Fitting a nanobody to elongation factor 1-beta

How can a protein grip a surface where greasy and charged side chains lie side by side? Nonpolar groups gain from being covered, while charged groups give up water at a cost unless they find a partner. Elongation factor 1-beta from Candidatus Pacearchaeota poses this problem for a nanobody.

The target sequence, possibly one domain of the protein, is: MIIAQLKVMPSSPEDDLTKIESNVTKKLEELEAKLHKNERQPIAFGLNALIFTILWPDKRSLDIVEEEIAKIDNVQSAEIIDARRAVG

The starting nanobody is: QVKLQESGGGLVQPGGSLRLSCASSVPGVRFFVTGWYRQAPGKQRELVAGIISNGETLYADSVKGRFTISRDDAKNTVFLQMNSLTTEDTAVYYCNALRLLRRYTPNYWGQGTQVTVSS

This is the structural model for those sequences.
Amino acid sequence: MIIAQLKVMPSSPEDDLTKIESNVTKKLEELEAKLHKNERQPIAFGLNALIFTILWPDKRSLDIVEEEIAKIDNVQSAEIIDARRAVG
Amino acid sequence: QVKLQESGGGLVQPGGSLRLSCASSVPGVRFFVTGWYRQAPGKQRELVAGIISNGETLYADSVKGRFTISRDDAKNTVFLQMNSLTTEDTAVYYCNALRLLRRYTPNYWGQGTQVTVSS
Repeated sequence: MIIAQLKVMPSSPEDDLTKIESNVTKKLEELEAKLHKNERQPIAFGLNALIFTILWPDKRSLDIVEEEIAKIDNVQSAEIIDARRAVG
Repeated sequence: QVKLQESGGGLVQPGGSLRLSCASSVPGVRFFVTGWYRQAPGKQRELVAGIISNGETLYADSVKGRFTISRDDAKNTVFLQMNSLTTEDTAVYYCNALRLLRRYTPNYWGQGTQVTVSS
């Protein structure tokens, strides 16, 4: 298993963060990722980065996560910013 | 190295207008958001206006209807048109730009330009 952090940037500071978080969580479940937690990090101009910590199978590429999450409405970018093997 | 350079500040009478410019030193660098903050003596720095890469604009309530932010992509420059100025608008105005890079969202500041509204 890999522990990964996905950074999602909304397209606008006026976007509904709760709706974006819900849509990302739903897509992660469809991709069979296990969501551990998500956080909001204030950046600038009223924008927040949304950080999702997920468990992911070792043999699957994380590229599909970035690709599918970036297609979600009101998502400007989706990037895996950290990925480590989970012990156990 | 990305540098932001403000220009267009100065002294103006109440009711007057000024146009601030913020130019990026590096051609081809794209910012997710570029905008303006201001700081009056003894006060905290506050957001004035921003323009998002998708063209969306945002304004502080205190400047809505008086200030207009715009972008010229060919010149890699963002403008703030400030109309109907009052003494409450006196401040140092700072350009600020946010980039989206992998693992890093750098936030660049200009040196500031003084705007003084005085009768």

Numbering runs sequentially along each chain, without an antibody scheme. All structures, and every verdict on whether a swap helps binding, come from computation rather than measurement.

The target offers nonpolar M9, I43 and L47 on its strands, P13 and F45 in loops, and acidic E66 and E79 on a helix and a strand. Each mutant is made from the best design so far and compared with it.

The binder's L58, in CDR2, rests against target P13. What does a swap of L to I at position 58 do? The mutant ranks about the same, and leucine stays. Isoleucine also lies against P13, suggesting that either isomer can cover the proline ring.

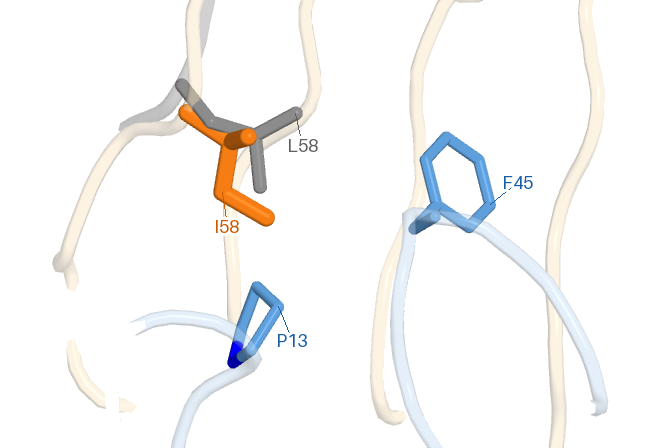
L to I at binder position 58 near target P13 and F45, with the old side chain gray, the new one orange and target residues blue. Each close-up shows one of several predicted models, with close polar atoms joined by dashes; only those that persist from model to model count as bonds in the text.

In CDR3, L101 only grazes target K7 and E79. What follows from L to A at position 101? Predicted affinity holds steady, and the swap is not kept. The alanine backbone hydrogen-bonds to K7, while the binder's R102 stops packing against E79. These shifts may offset each other.

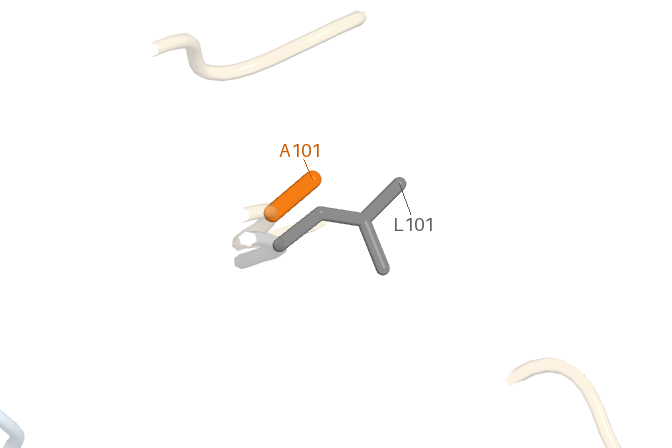
L to A at position 101, with no target residue near enough to draw.

R103, also in CDR3, lies against target I81 and hydrogen-bonds to its backbone. How does R to G at position 103 fare? The mutant ranks higher and becomes the best design so far. The I81 contacts give way to a hydrogen bond from the glycine backbone to target E79. Glycine's small size and flexibility probably let the loop settle against this strand.

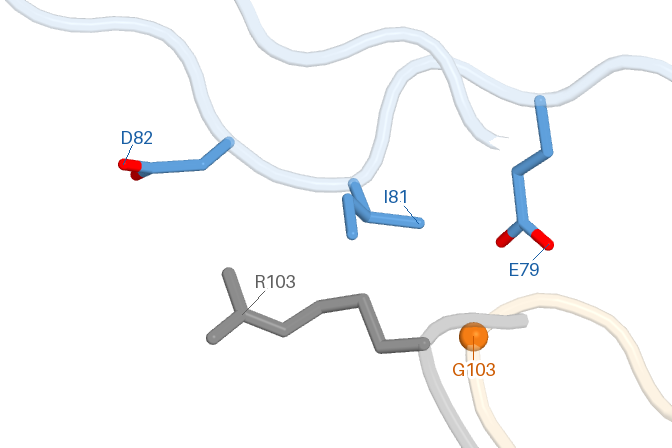
R to G at position 103, with target E79, I81 and D82.

With G103 now bonded through its backbone to target E79, what about G to D at position 103? The swap is computed to be unfavorable and is dropped. No reliable binding pose emerges, so its contacts cannot be read. Aspartate may restrict the backbone, and its charge may be repelled by E79.

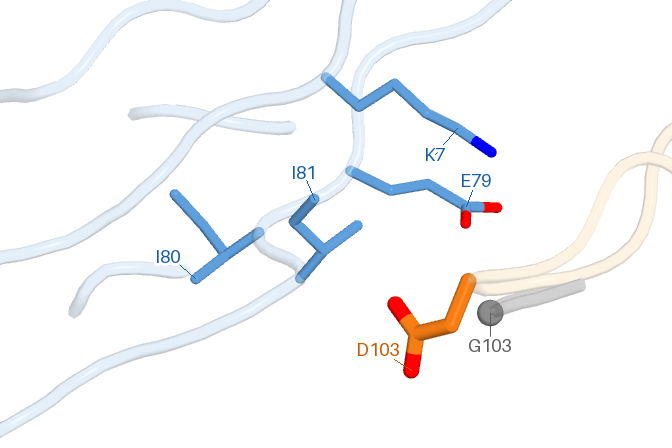
G to D at position 103, with target K7, E79, I80 and I81.

The binder's L100, in CDR3, covers target M9. What is the effect of Q in place of L at position 100? Predicted affinity falls sharply, and leucine stays. The mutant cannot be placed on the target with confidence. A polar amide is presumably a poor substitute for hydrocarbon against methionine.

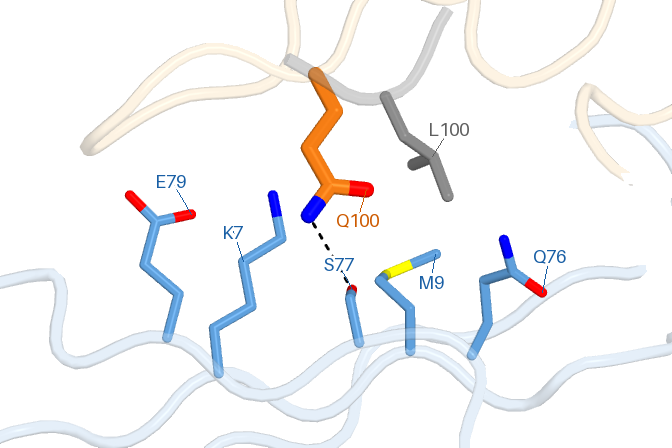
L to Q at position 100, with target K7, M9, Q76, S77 and E79.

L101 now just brushes target E79. What comes of L to V at position 101? The modelled interaction is essentially unchanged, and the swap is set aside. Valine makes the same glancing contact, so this side chain seems to contribute little.

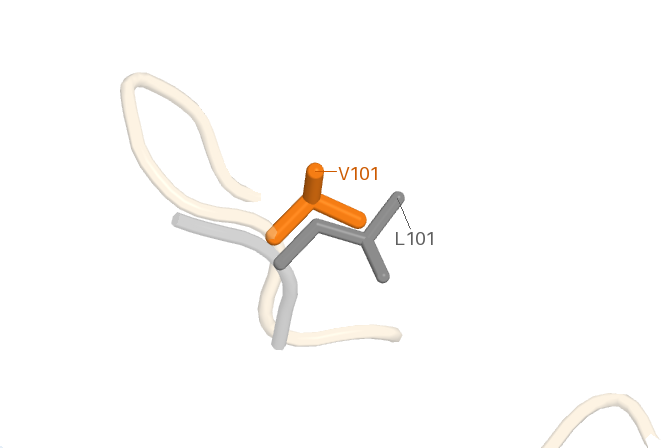
L to V at position 101, with no target residue close enough to show.

Y104 in CDR3 has no lasting contact with the target. How does the design respond to Y to G at position 104? The swap is expected to enhance affinity and is carried forward alongside G103. The new glycine only skims target K7, and the binder's F32 loses a contact it had been making with target M9. These contacts do not explain the gain, though a more flexible loop might.

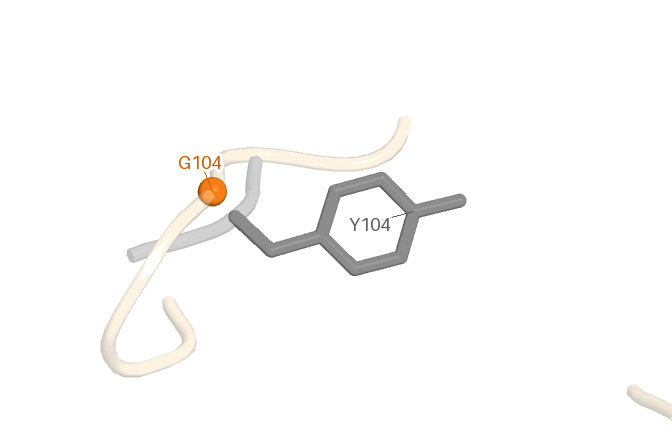
Y to G at position 104, with no target residue within drawing range.

N96, at the base of CDR3, touches target F45. What happens with N to R at position 96? The modelled interaction gets stronger, and R96 joins the two glycines in the best design so far. Arginine packs against both A44 and F45 of the target. No salt bridge appears, so the likely benefit is a longer side chain covering more surface.

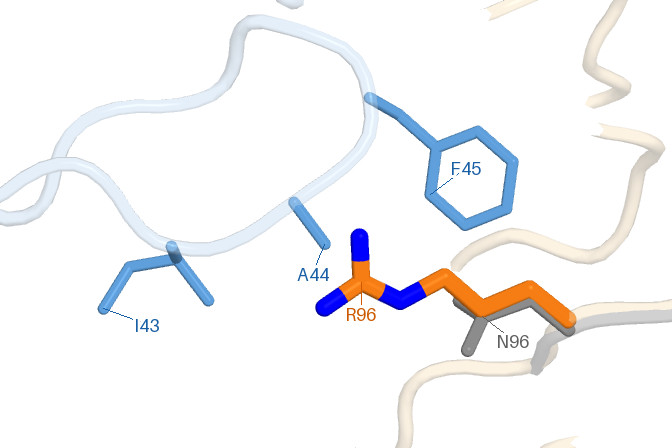
N to R at position 96, with target I43, A44 and F45.

The binder's L58 still sits on target P13. How does L to I at position 58 fare in this new background? Predicted affinity again stays level, and leucine remains. Isoleucine keeps the P13 contact, so the CDR3 swaps appear not to have altered this tolerance.

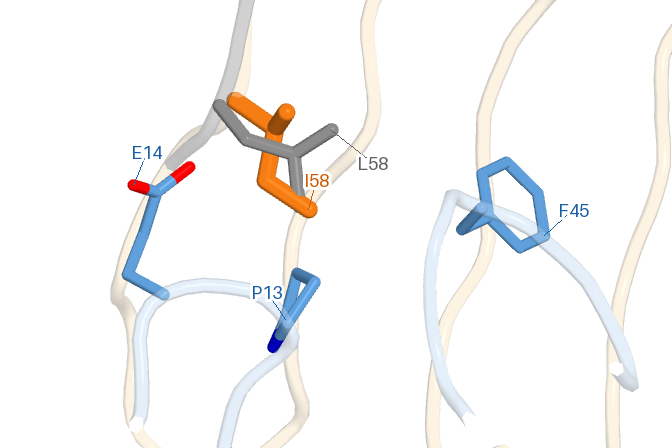
L to I at position 58, with target P13, E14 and F45.

L100 now packs against both M9 and Q76 of the target. Where does L to V at position 100 leave the design? It ranks lower, and the swap is discarded. Valine keeps M9 but loses Q76. Taken with the glutamine result, this suggests that the position needs both nonpolar character and reach.

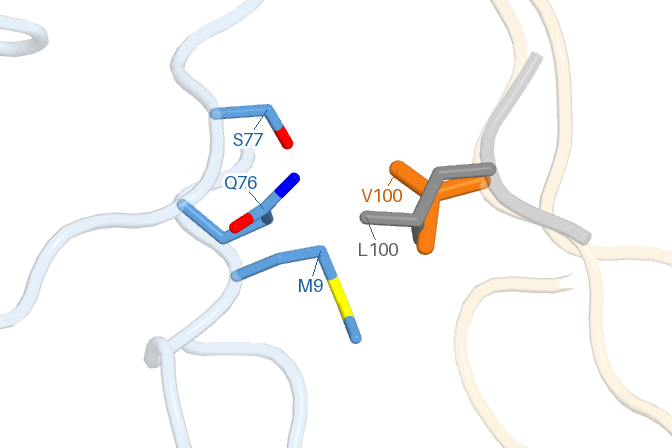
L to V at position 100, with target M9, Q76 and S77.

R30 in CDR1 makes no consistent contact with the target. What does R to K at position 30 bring? The swap is computed to be neutral and is not adopted. Lysine keeps the positive charge and likewise finds no steady partner, which probably leaves the interface undisturbed.

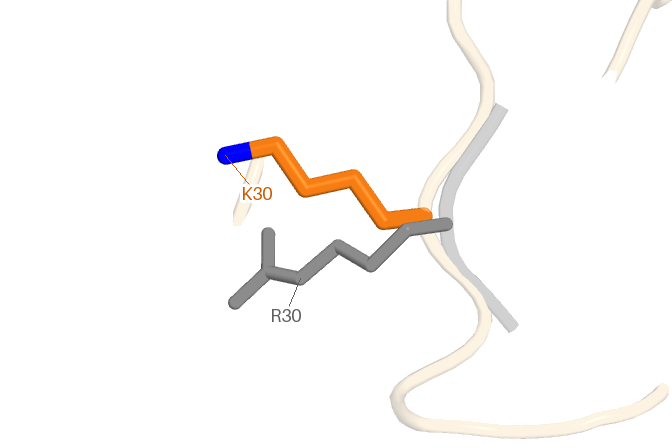
R to K at position 30, with no target residue near enough to draw.

In CDR2, I52 lies against target S12 and P13. What is the result of I to Y at position 52? Predicted affinity falls, so isoleucine stays. Yet tyrosine keeps those contacts, reaches target L47 and hydrogen-bonds to the backbone of target F45, while the binder's L58 also meets F45. The added contacts do not account for the loss. The bulky ring may strain the fit, or its hydroxyl may be costly to bury.

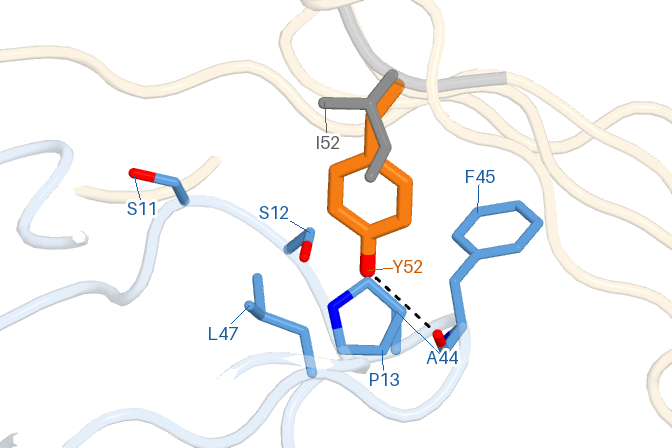
I to Y at position 52, with target S11, S12, P13, A44, F45 and L47.

G103 holds target E79 through its backbone. What about G to L at position 103? The swap is expected to reduce affinity and is not kept. Leucine packs against target I81, but the bond to E79 disappears and the binder's L100 loses target Q76. Arginine, aspartate and leucine each rank below glycine, suggesting that a side chain here hinders the loop's approach, whatever its charge.

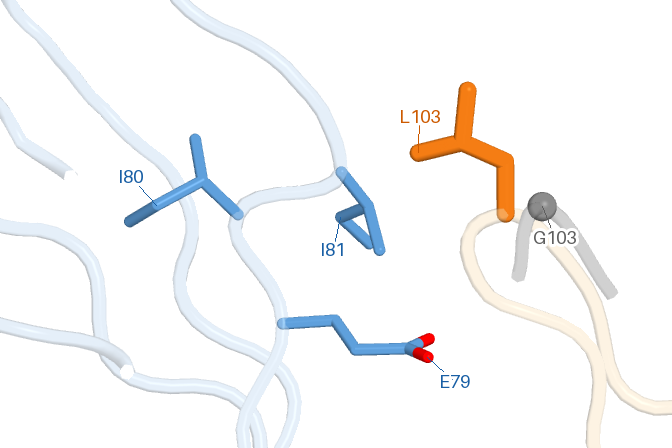
G to L at position 103, with target E79, I80 and I81.

N107 in CDR3 lightly touches target I43 and A44. How does N to L at position 107 compare? It ranks about level, and asparagine stays. Leucine is just as peripheral, probably too far out to bury much surface. The binder's T105 gains a hydrogen bond to target K7, with no evident benefit.

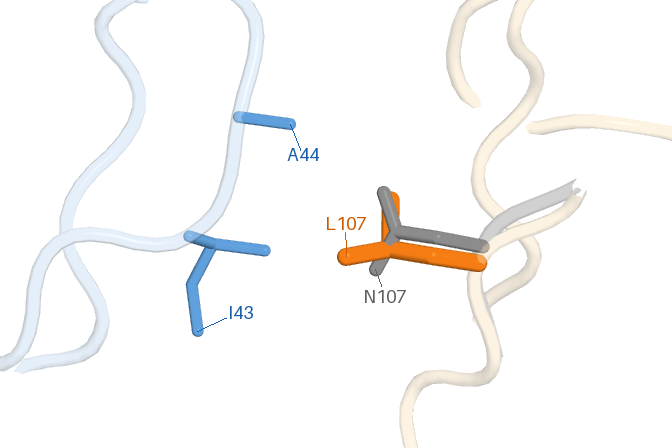
N to L at position 107, with target I43 and A44.

L101 still only grazes target E79. What follows from L to I at position 101? The modelled interaction is much the same, and leucine is retained. Isoleucine also skims E79, while the binder's R102 gains a salt bridge to that glutamate. Alanine, valine and isoleucine all match leucine, as would be expected for a side chain at the edge of the interface.

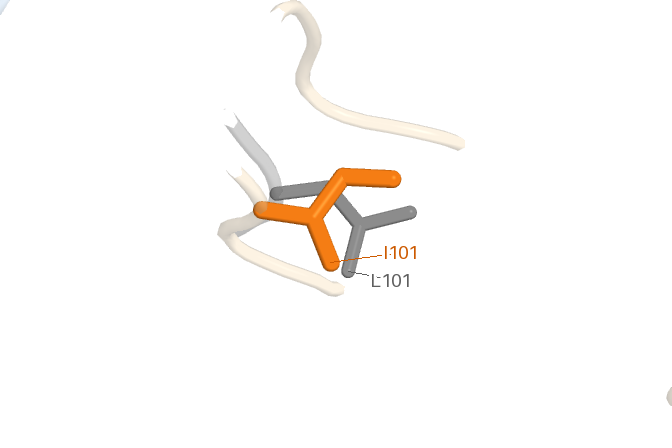
L to I at position 101, with no target residue close enough to show.

R102 in CDR3 forms a salt bridge with target E66 and packs against target E79. What does R to W at position 102 do? The modelled interaction gets weaker, and arginine stays. Tryptophan lies against both glutamates but cannot pair with their charge, which probably explains the loss. The binder's E56 also comes close to the like-charged target E14, perhaps adding repulsion.

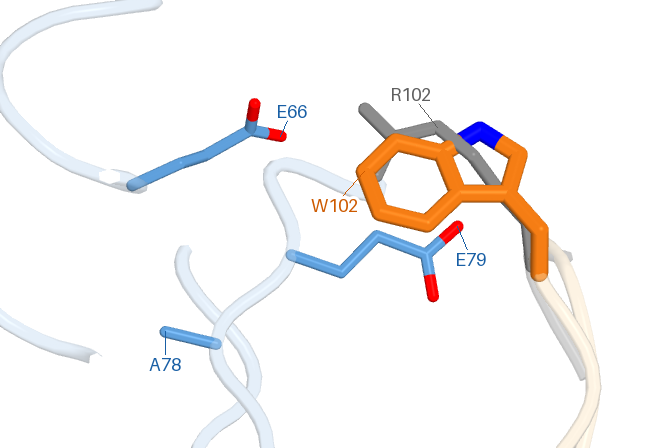
R to W at position 102, with target E66, A78 and E79.

The best design overall carries R to G at position 103, Y to G at position 104 and N to R at position 96. It ranks far higher than the start, and its interface is predicted with confidence.

Its sequence is: QVKLQESGGGLVQPGGSLRLSCASSVPGVRFFVTGWYRQAPGKQRELVAGIISNGETLYADSVKGRFTISRDDAKNTVFLQMNSLTTEDTAVYYCRALRLLRGGTPNYWGQGTQVTVSS

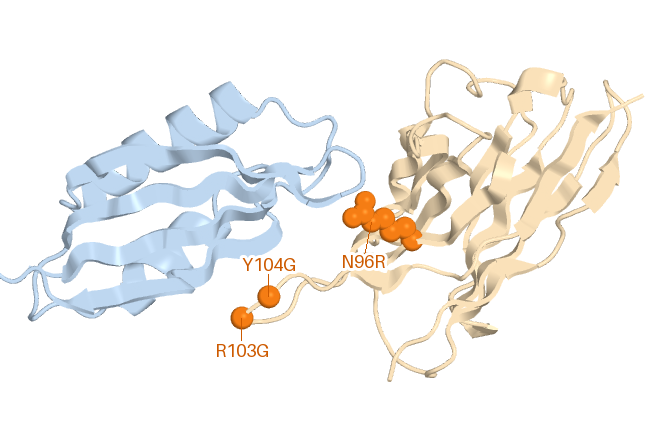
The whole final complex, with the target pale blue, the binder pale orange and the side chains that differ from the start as orange spheres.

The predictions favor a binder that surrounds target F45, here with V33, the framework residues Y37 and L47, and a long side chain at position 96, where arginine also covers target A44. The binder's Y37 hydrogen-bonds to the F45 backbone, its L98 covers target I43, its F32 meets target S11, L47 and Q76, and its E56 hydrogen-bonds to target S12. Of these binder positions only 96 was varied, so the roles of the others rest on the modelled structure alone.

Elsewhere on the binder, the predictions favor compact aliphatic side chains at 52 and 58 against target P13, leucine at 100 to span target M9 and Q76, and a positive charge at 102 for target E66. They prefer glycine at 103, whose backbone meets target E79, and at 104. Positions 30, 101 and 107 tolerate the swaps tried. The predictions argue against a polar or shorter residue at 100, a bulky ring at 52 or 102, and an added side chain at 103, even where a swap creates new contacts.